# Mutating a minibinder against a bacterial exonuclease domain-containing protein

Target, a bacterial exonuclease domain-containing protein: MDFLAIDVETANSDMASICQIGFVIYENGQIKKEWSSLINPEDYFDFWNESIHNITEDDVIESPKFPEVYKLLKQNLENYICVCHTHFDRVSINRTCEKYGLPSIQNNWIDTAKVARRCWNEFAYKGYGLAYEN

Starting binder: MEKQKQALEQAIDKLEDLLENSDLKAEIRESIEIVQGRILQLLKKADAGDPQFGALYRMFMSGEHLKKMEAVAEKVEASDDLKDMIQDLKDAIN

Predicted starting complex, target first:
Amino acid sequence: MDFLAIDVETANSDMASICQIGFVIYENGQIKKEWSSLINPEDYFDFWNESIHNITEDDVIESPKFPEVYKLLKQNLENYICVCHTHFDRVSINRTCEKYGLPSIQNNWIDTAKVARRCWNEFAYKGYGLAYEN
Amino acid sequence: MEKQKQALEQAIDKLEDLLENSDLKAEIRESIEIVQGRILQLLKKADAGDPQFGALYRMFMSGEHLKKMEAVAEKVEASDDLKDMIQDLKDAIN
């Protein structure tokens, strides 16, 4: 199954404050492409978010701004089913597009944590419980 | 971590239900979304097995984030459900 797994970090509680984007493209269970970049969010960094990801304002001061990576993101994300761990990544990208007046990226999303959360607790406790007991 | 992860997962479900099923004032909706976003960040750490998760969980519960959650709980019609959610998160600290 071919898919693109994506992850973002934000500088503060505004979901449009992206300060890091990374994705991995998988084909038949193997990594085809990896890409990541720090992003200058043009926004402040709060203590909580710095504690989560350890990225600071100094780390991103010379990094590209979101519009500078938008074309690359659009080209990759539109060609794959995009998988994120939670809907946080999807919402964050969409709101950042709105912030800069850029068209939303037209792709399909699968929220693996939301689906896994509802089904996984039953499967994981029965299956993963056995794995952890080993 | 497993009790804490479970409490975070249940909290996300309750917050999603609130955002989907209630007409909320804009400021209350924004506050719920901020809290939900931070809980999602913690859940990502838990799912990754990050060694910092326990410290981050305690930091989340020890300060401003807890106060924000409690303030939201007082402003919504489903306040009992949110108070139960908050209590479950507190109970999972130990």
């Amino acid at each position: 199954m071919d898919f693109l797994a994506i992850d973002v970090e934000t500088a503060n509680s505004d979901m449009a404050s992206i300060c890091q984007i990374g994705f991995v493209i998988y084909e038949n269970g193997q990594i085809k492409k990896e890409w990541s970049s720090l992003i200058n969010p043009e926004d402040y960094f709060d203590f909580w978010n710095e504690s989560i990801h350890n990225i600071t304002e100094d780390d991103v001061i010379e990094s590209p701004k979101f519009p500078e990576v938008y074309k690359l993101l659009k080209q990759n994300l539109e060609n794959y089913i995009c998988v994120c761990h939670t809907h946080f990544d999807r919402v964050s990208i969409n709101r950042t597009c709105e912030k800069y007046g850029l068209p939303s990226i037209q792709n399909n999303w699968i929220d693996t944590a939301k689906v896994a959360r509802r089904c996984w607790n039953e499967f994981a406790y029965k299956g993963y419980g056995l794995a952890y007991e080993n | 971590m497993e009790k804490q992860k479970q409490a975070l997962e249940q909290a996300i479900d309750k917050l999603e239900d609130l955002l989907e099923n209630s007409d909320l004032k804009a400021e209350i909706r924004e506050s719920i979304e901020i809290v939900q976003g931070r809980i999602l960040q913690l859940l990502k750490k838990a799912d990754a097995g990050d060694p910092q998760f326990g410290a981050l969980y305690r930091m989340f519960m020890s300060g401003e984030h807890l106060k924000k959650m409690e303030a939201v709980a007082e402003k919504v019609e489903a306040s009992d459900d949110l108070k139960d959610m908050i209590q479950d998160l507190k109970d999972a600290i130990n």

All structures and binding outcomes here are computed predictions, not measurements.

## Design 1: Arg38Asn

What happens when asparagine replaces Arg38 in the binder's second helix?

Prediction: Arg38Asn is expected to reduce affinity. Arginine forms a salt bridge with target Asp46 and rests against target Trp48. Asparagine hydrogen-bonds to that tryptophan but gives up the bridge, and the binder shifts. The lost charge pair may explain the decline. The starting binder remains the current lead.

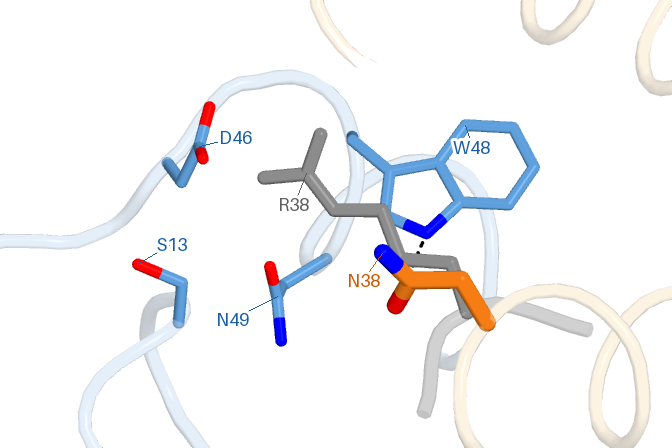
Arg38Asn, with the old side chain in gray, the new in orange, and target Ser13, Asp46, Trp48 and Asn49 in blue. Dashes in these pictures mark polar contacts in a single prediction; the text counts only contacts that most of the models share.

## Design 2: Glu33Arg

How does reversing a charge on helix 2 affect the design?

Prediction: Glu33Arg underperforms in silico. Glutamate pairs with target Arg95, whereas arginine puts a second positive charge beside it, probably turning attraction into repulsion.

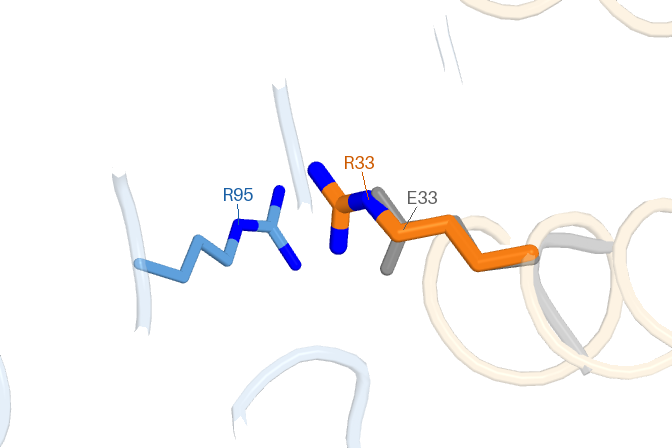
Glu33Arg beside target Arg95, with the old binder overlaid on the new pose.

## Design 3: Leu56Asp

What does an acidic residue do at position 56 in helix 3?

Prediction: Leu56Asp comes out behind. Leucine lies against target Ser51 and Ile52, while aspartate retains only Ile52. A short, charged side chain seems a poor substitute here, even though binder Lys44 gains a salt bridge to target Glu9.

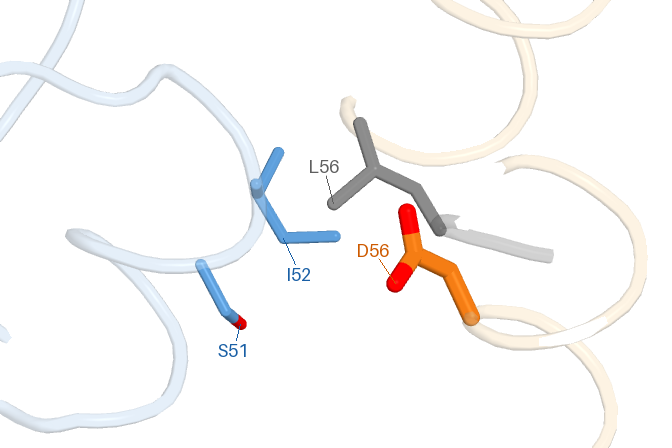
Leu56Asp with target Ser51 and Ile52.

## Design 4: Glu16Asn

Does a shorter, neutral side chain at position 16 in helix 1 matter?

Prediction: Glu16Asn is expected to leave affinity about the same. Glutamate hydrogen-bonds to target His87, which asparagine only grazes, so that bond appears to contribute little. The mutation is not kept.

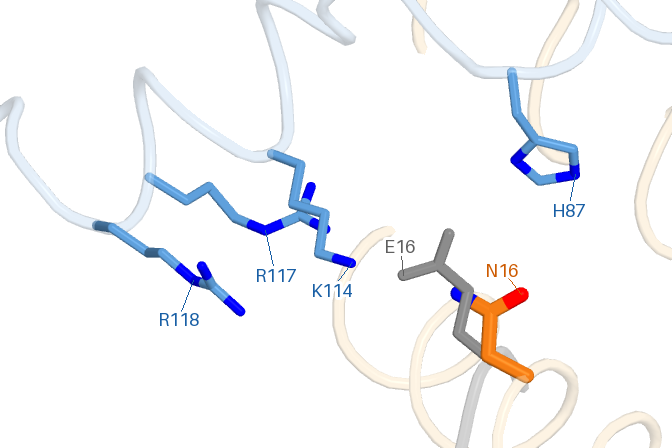
Glu16Asn with target His87, Lys114, Arg117 and Arg118.

## Design 5: Arg38Lys

How does lysine compare with arginine at position 38?

Prediction: Arg38Lys underperforms in silico. Lysine still touches target Trp48, but hydrogen-bonds to target Ser13 instead of pairing with target Asp46, and the binder moves. As with asparagine, the salt bridge disappears, suggesting that arginine's reach and shape matter beyond its charge.

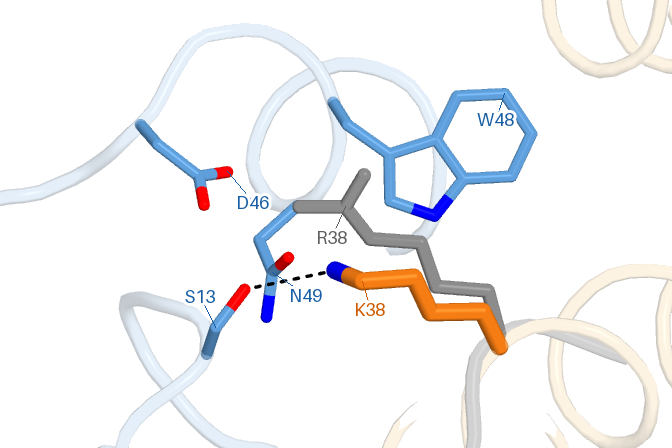
Arg38Lys with target Ser13, Asp46, Trp48 and Asn49.

## Design 6: Ile39Met

What follows from exchanging one hydrophobic residue for another in helix 2?

Prediction: Ile39Met is expected to enhance affinity, and this design becomes the current lead. Neither residue has a lasting contact with the target, so the interface offers no explanation. Unbranched methionine may simply sit more comfortably in the helix.

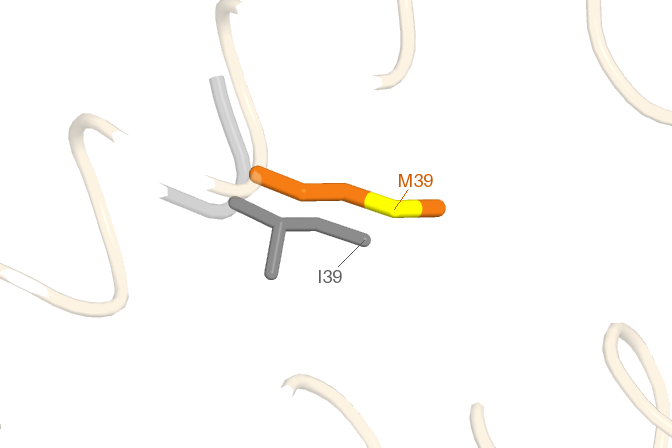
Ile39Met, with no target residue near enough to draw.

## Design 7: Gln41Val

How does a nonpolar residue fare at position 41 in helix 2?

Prediction: Gln41Val falls far behind the current lead. Glutamine hydrogen-bonds to target Trp48 and leans on target Ile52. Valine touches both, along with target Phe88, but its side chain cannot form the bond. Extra hydrophobic contact apparently does not compensate.

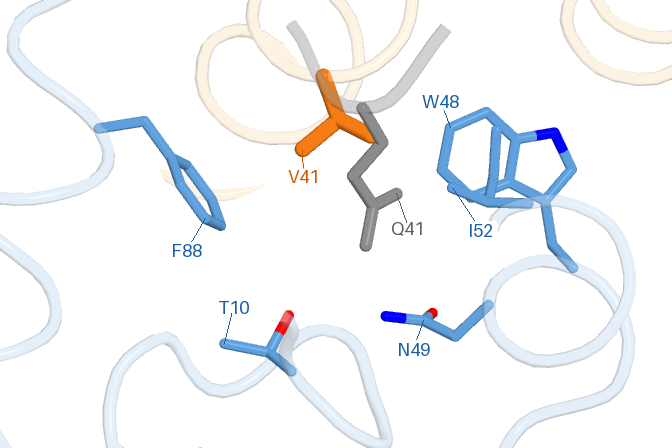
Gln41Val among target Thr10, Trp48, Asn49, Ile52 and Phe88.

## Design 8: Leu40Ser

What if the neighboring Leu40 becomes small and polar?

Prediction: Leu40Ser is expected to reduce affinity. Leucine covers target Thr86 and Phe88, while serine scarcely reaches the threonine. The likely cost is the lost nonpolar packing.

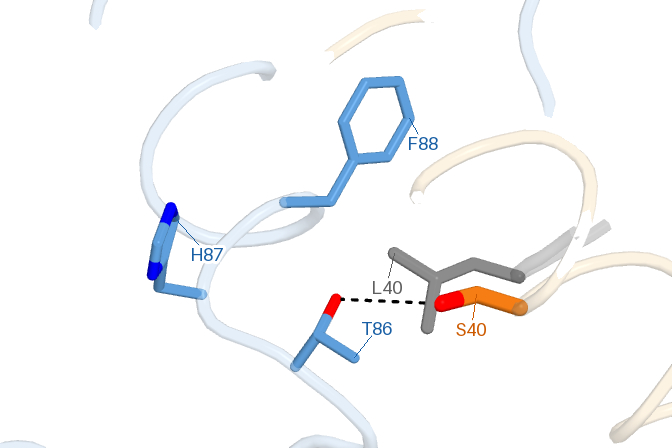
Leu40Ser with target Thr86, His87 and Phe88.

## Design 9: Leu56Ile

How does leucine's isomer behave at position 56?

Prediction: Leu56Ile underperforms by a wide margin in silico. Leucine touches target Ser51 in the current lead, but isoleucine meets target Trp48 instead, and binder Met59 loses target Phe47. Branching next to the backbone may disturb how helix 3 sits.

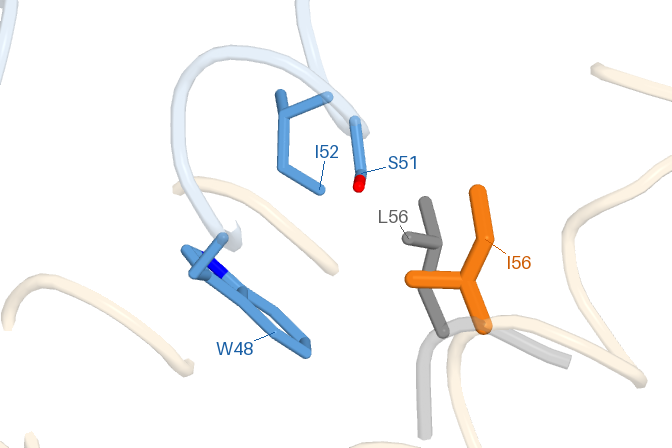
Leu56Ile with target Trp48, Ser51 and Ile52.

## Design 10: Leu56Val

What about the smaller valine at the same position?

Prediction: Leu56Val is expected to reduce affinity sharply. It too trades target Ser51 for target Trp48. Aspartate, isoleucine and valine all favor helices less than leucine does, so shape and helix preference plausibly count alongside hydrophobicity.

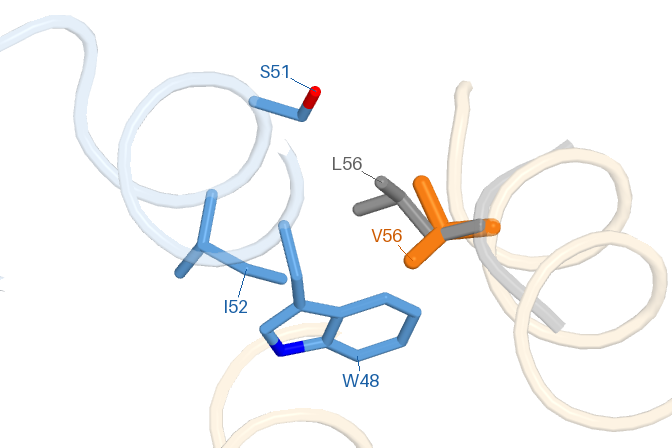
Leu56Val with target Trp48, Ser51 and Ile52.

## Design 11: Lys67Glu

What does a charge reversal in helix 4 bring?

Prediction: Lys67Glu comes out ahead and joins Ile39Met in the current lead. Neither side chain steadily engages the target, and binder Arg38 loses a hydrogen bond to target Asn49. The contacts do not account for the gain.

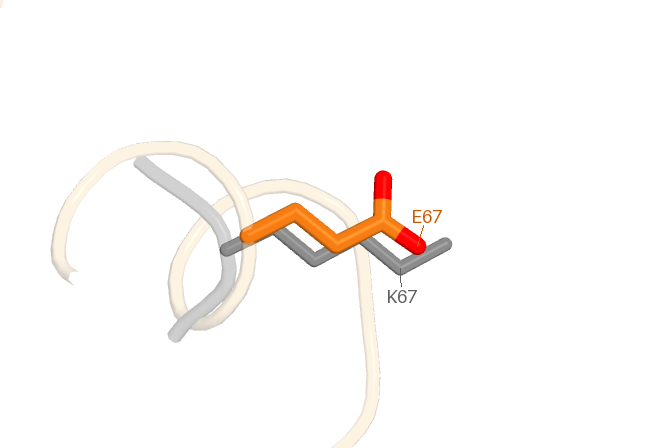
Lys67Glu, with no target residue close enough to show.

## Design 12: Leu24Asp

What happens when a leucine in a binder loop becomes aspartate?

Prediction: Leu24Asp greatly outperforms the current lead in silico and is carried forward. Position 24 has no stable target contact before or after, but the binder repositions. On helix 1, Lys3 and Gln4 now meet target Phe47, and Gln4 hydrogen-bonds to target Ser51. Losses include the salt bridge from binder Asp13 to target Arg117. The benefit seems indirect, perhaps arising from a loop conformation that brings helix 1 against the target.

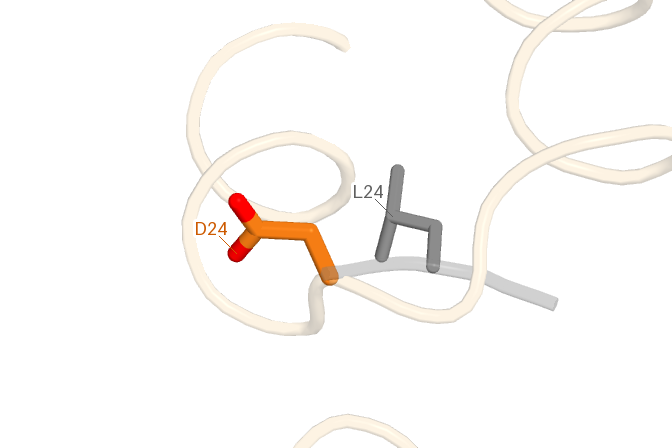
Leu24Asp, with the old binder overlaid on the new pose and no target residue near enough to draw.

## Design 13: Asp88Asn

What is the effect of neutralizing Asp88 in helix 5?

Prediction: Asp88Asn is expected to be strongly deleterious. Aspartate nestles against target Thr86 and His87, hydrogen-bonding to both the backbone and side chain of the histidine. Asparagine, though similar in size, holds none of these contacts. The site probably needs the carboxylate, with its two hydrogen-bond acceptors.

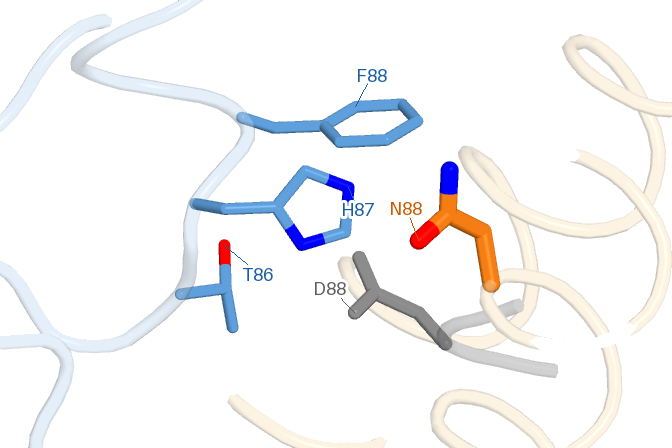
Asp88Asn with target Thr86, His87 and Phe88.

## Design 14: Gln4Arg

How does a long, positive side chain fare at position 4 in helix 1?

Prediction: Gln4Arg comes out far behind. Glutamine touches target Phe47 and hydrogen-bonds to target Ser51. Arginine bonds to that serine's backbone instead and leaves the phenylalanine, while binder Phe53 loses contact with the serine. Arginine may be too long for this spot.

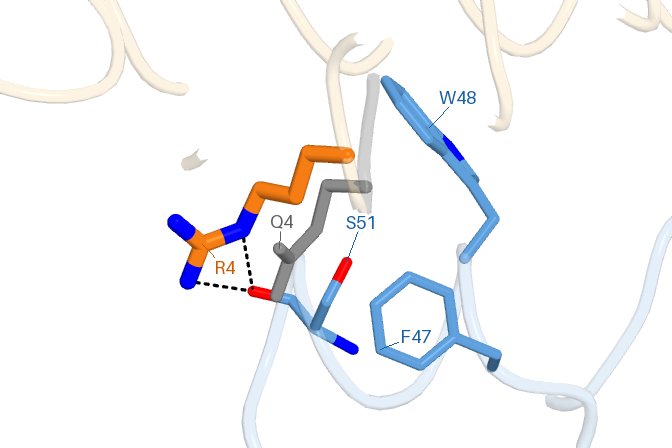
Gln4Arg with target Phe47, Trp48 and Ser51.

## Design 15: Arg38Pro

What does proline do at position 38?

Prediction: A large drop in affinity is expected from Arg38Pro. Both residues touch target Trp48, and arginine no longer pairs with target Asp46 in the current lead, so that bridge is not at stake. Proline lacks a backbone amide hydrogen and likely distorts helix 2, where Glu33 and Ile34 lose their contacts with target Met15 and Ser13, respectively.

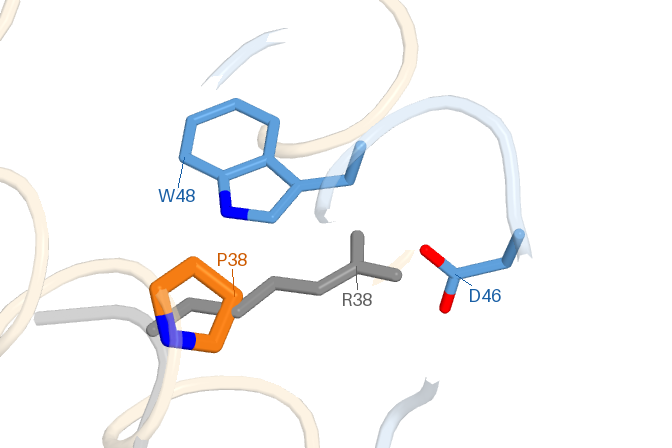
Arg38Pro with target Asp46 and Trp48.

## Design 16: Leu42Ser

What if serine takes the place of Leu42 in helix 2?

Prediction: Leu42Ser underperforms severely in silico. Leucine presses against target Trp48, whereas serine only brushes it and target Ile52. The broad indole ring seems to need a sizeable hydrophobic partner.

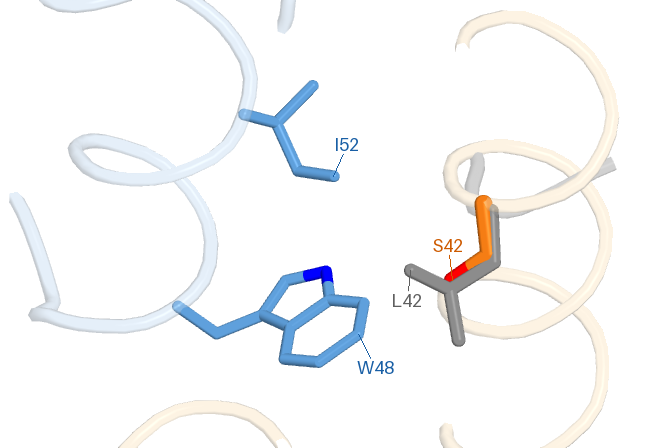
Leu42Ser with target Trp48 and Ile52.

## Design 17: Gln4Glu

How does a negative charge behave at position 4?

Prediction: Gln4Glu is expected to be neutral and is not adopted. Glutamate preserves the contacts with target Phe47 and Ser51, including the hydrogen bond. Alongside the arginine result, this suggests that glutamine's size and ability to accept a hydrogen bond are what count.

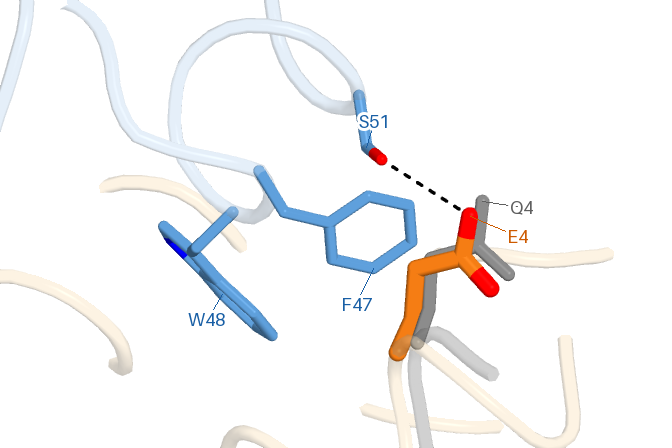
Gln4Glu with target Phe47, Trp48 and Ser51.

## Design 18: Met85Tyr

What comes of an aromatic ring at position 85 in helix 5?

Prediction: Met85Tyr lands far behind the current lead. Methionine fits against target Met15 and Val91. Tyrosine finds no lasting contact and the binder shifts, possibly because a rigid ring cannot settle where a flexible chain does.

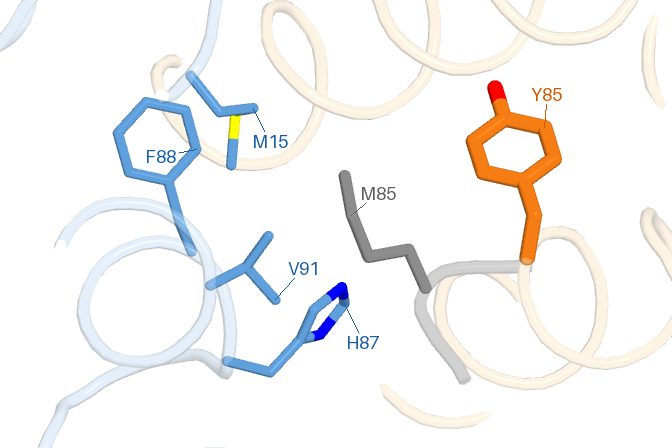
Met85Tyr with target Met15, His87, Phe88 and Val91.

## Final design: Ile39Met/Lys67Glu/Leu24Asp

The best design comes out far ahead of the starting binder in the prediction, with a confidently modelled interface.

Final sequence: MEKQKQALEQAIDKLEDLLENSDDKAEIRESIEIVQGRMLQLLKKADAGDPQFGALYRMFMSGEHLEKMEAVAEKVEASDDLKDMIQDLKDAIN

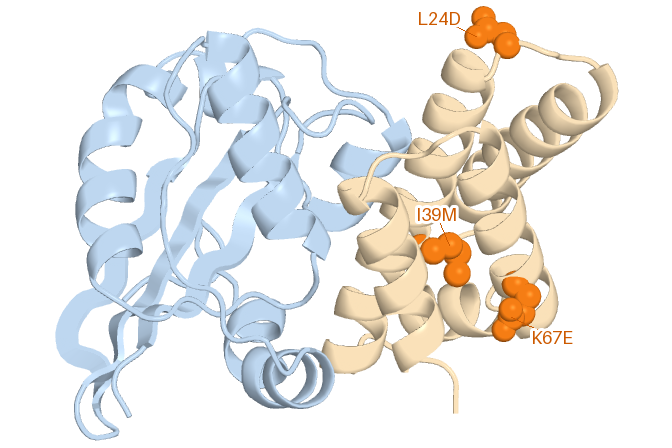
The final complex, with the target in pale blue, the binder in pale orange and the mutated side chains as orange spheres.

## What this target wants from a binder

The predictions favor an interface centered on binder helix 2, with hydrophobic Leu40 against target Thr86 and Phe88, Leu42 and Arg38 against target Trp48, and a hydrogen bond from Gln41 to that tryptophan. An acid at position 33 complements target Arg95. Binder Lys44 pairs with target Asp7 and Glu9, and binder Asp47 with target Arg117, though neither position is tested by mutation.

Around this helix, the predictions favor glutamine or glutamate at binder position 4, leucine at 56, flexible methionine at 85 and aspartate at 88. They disfavor shrinking the interface leucines, branching near the backbone at 41 or 56, replacing Arg38 (especially with proline), and putting arginine at 4 or 33. All the retained mutations lie at positions without steady target contact, so the predictions favor preserving the contact residues while varying the scaffold that presents them.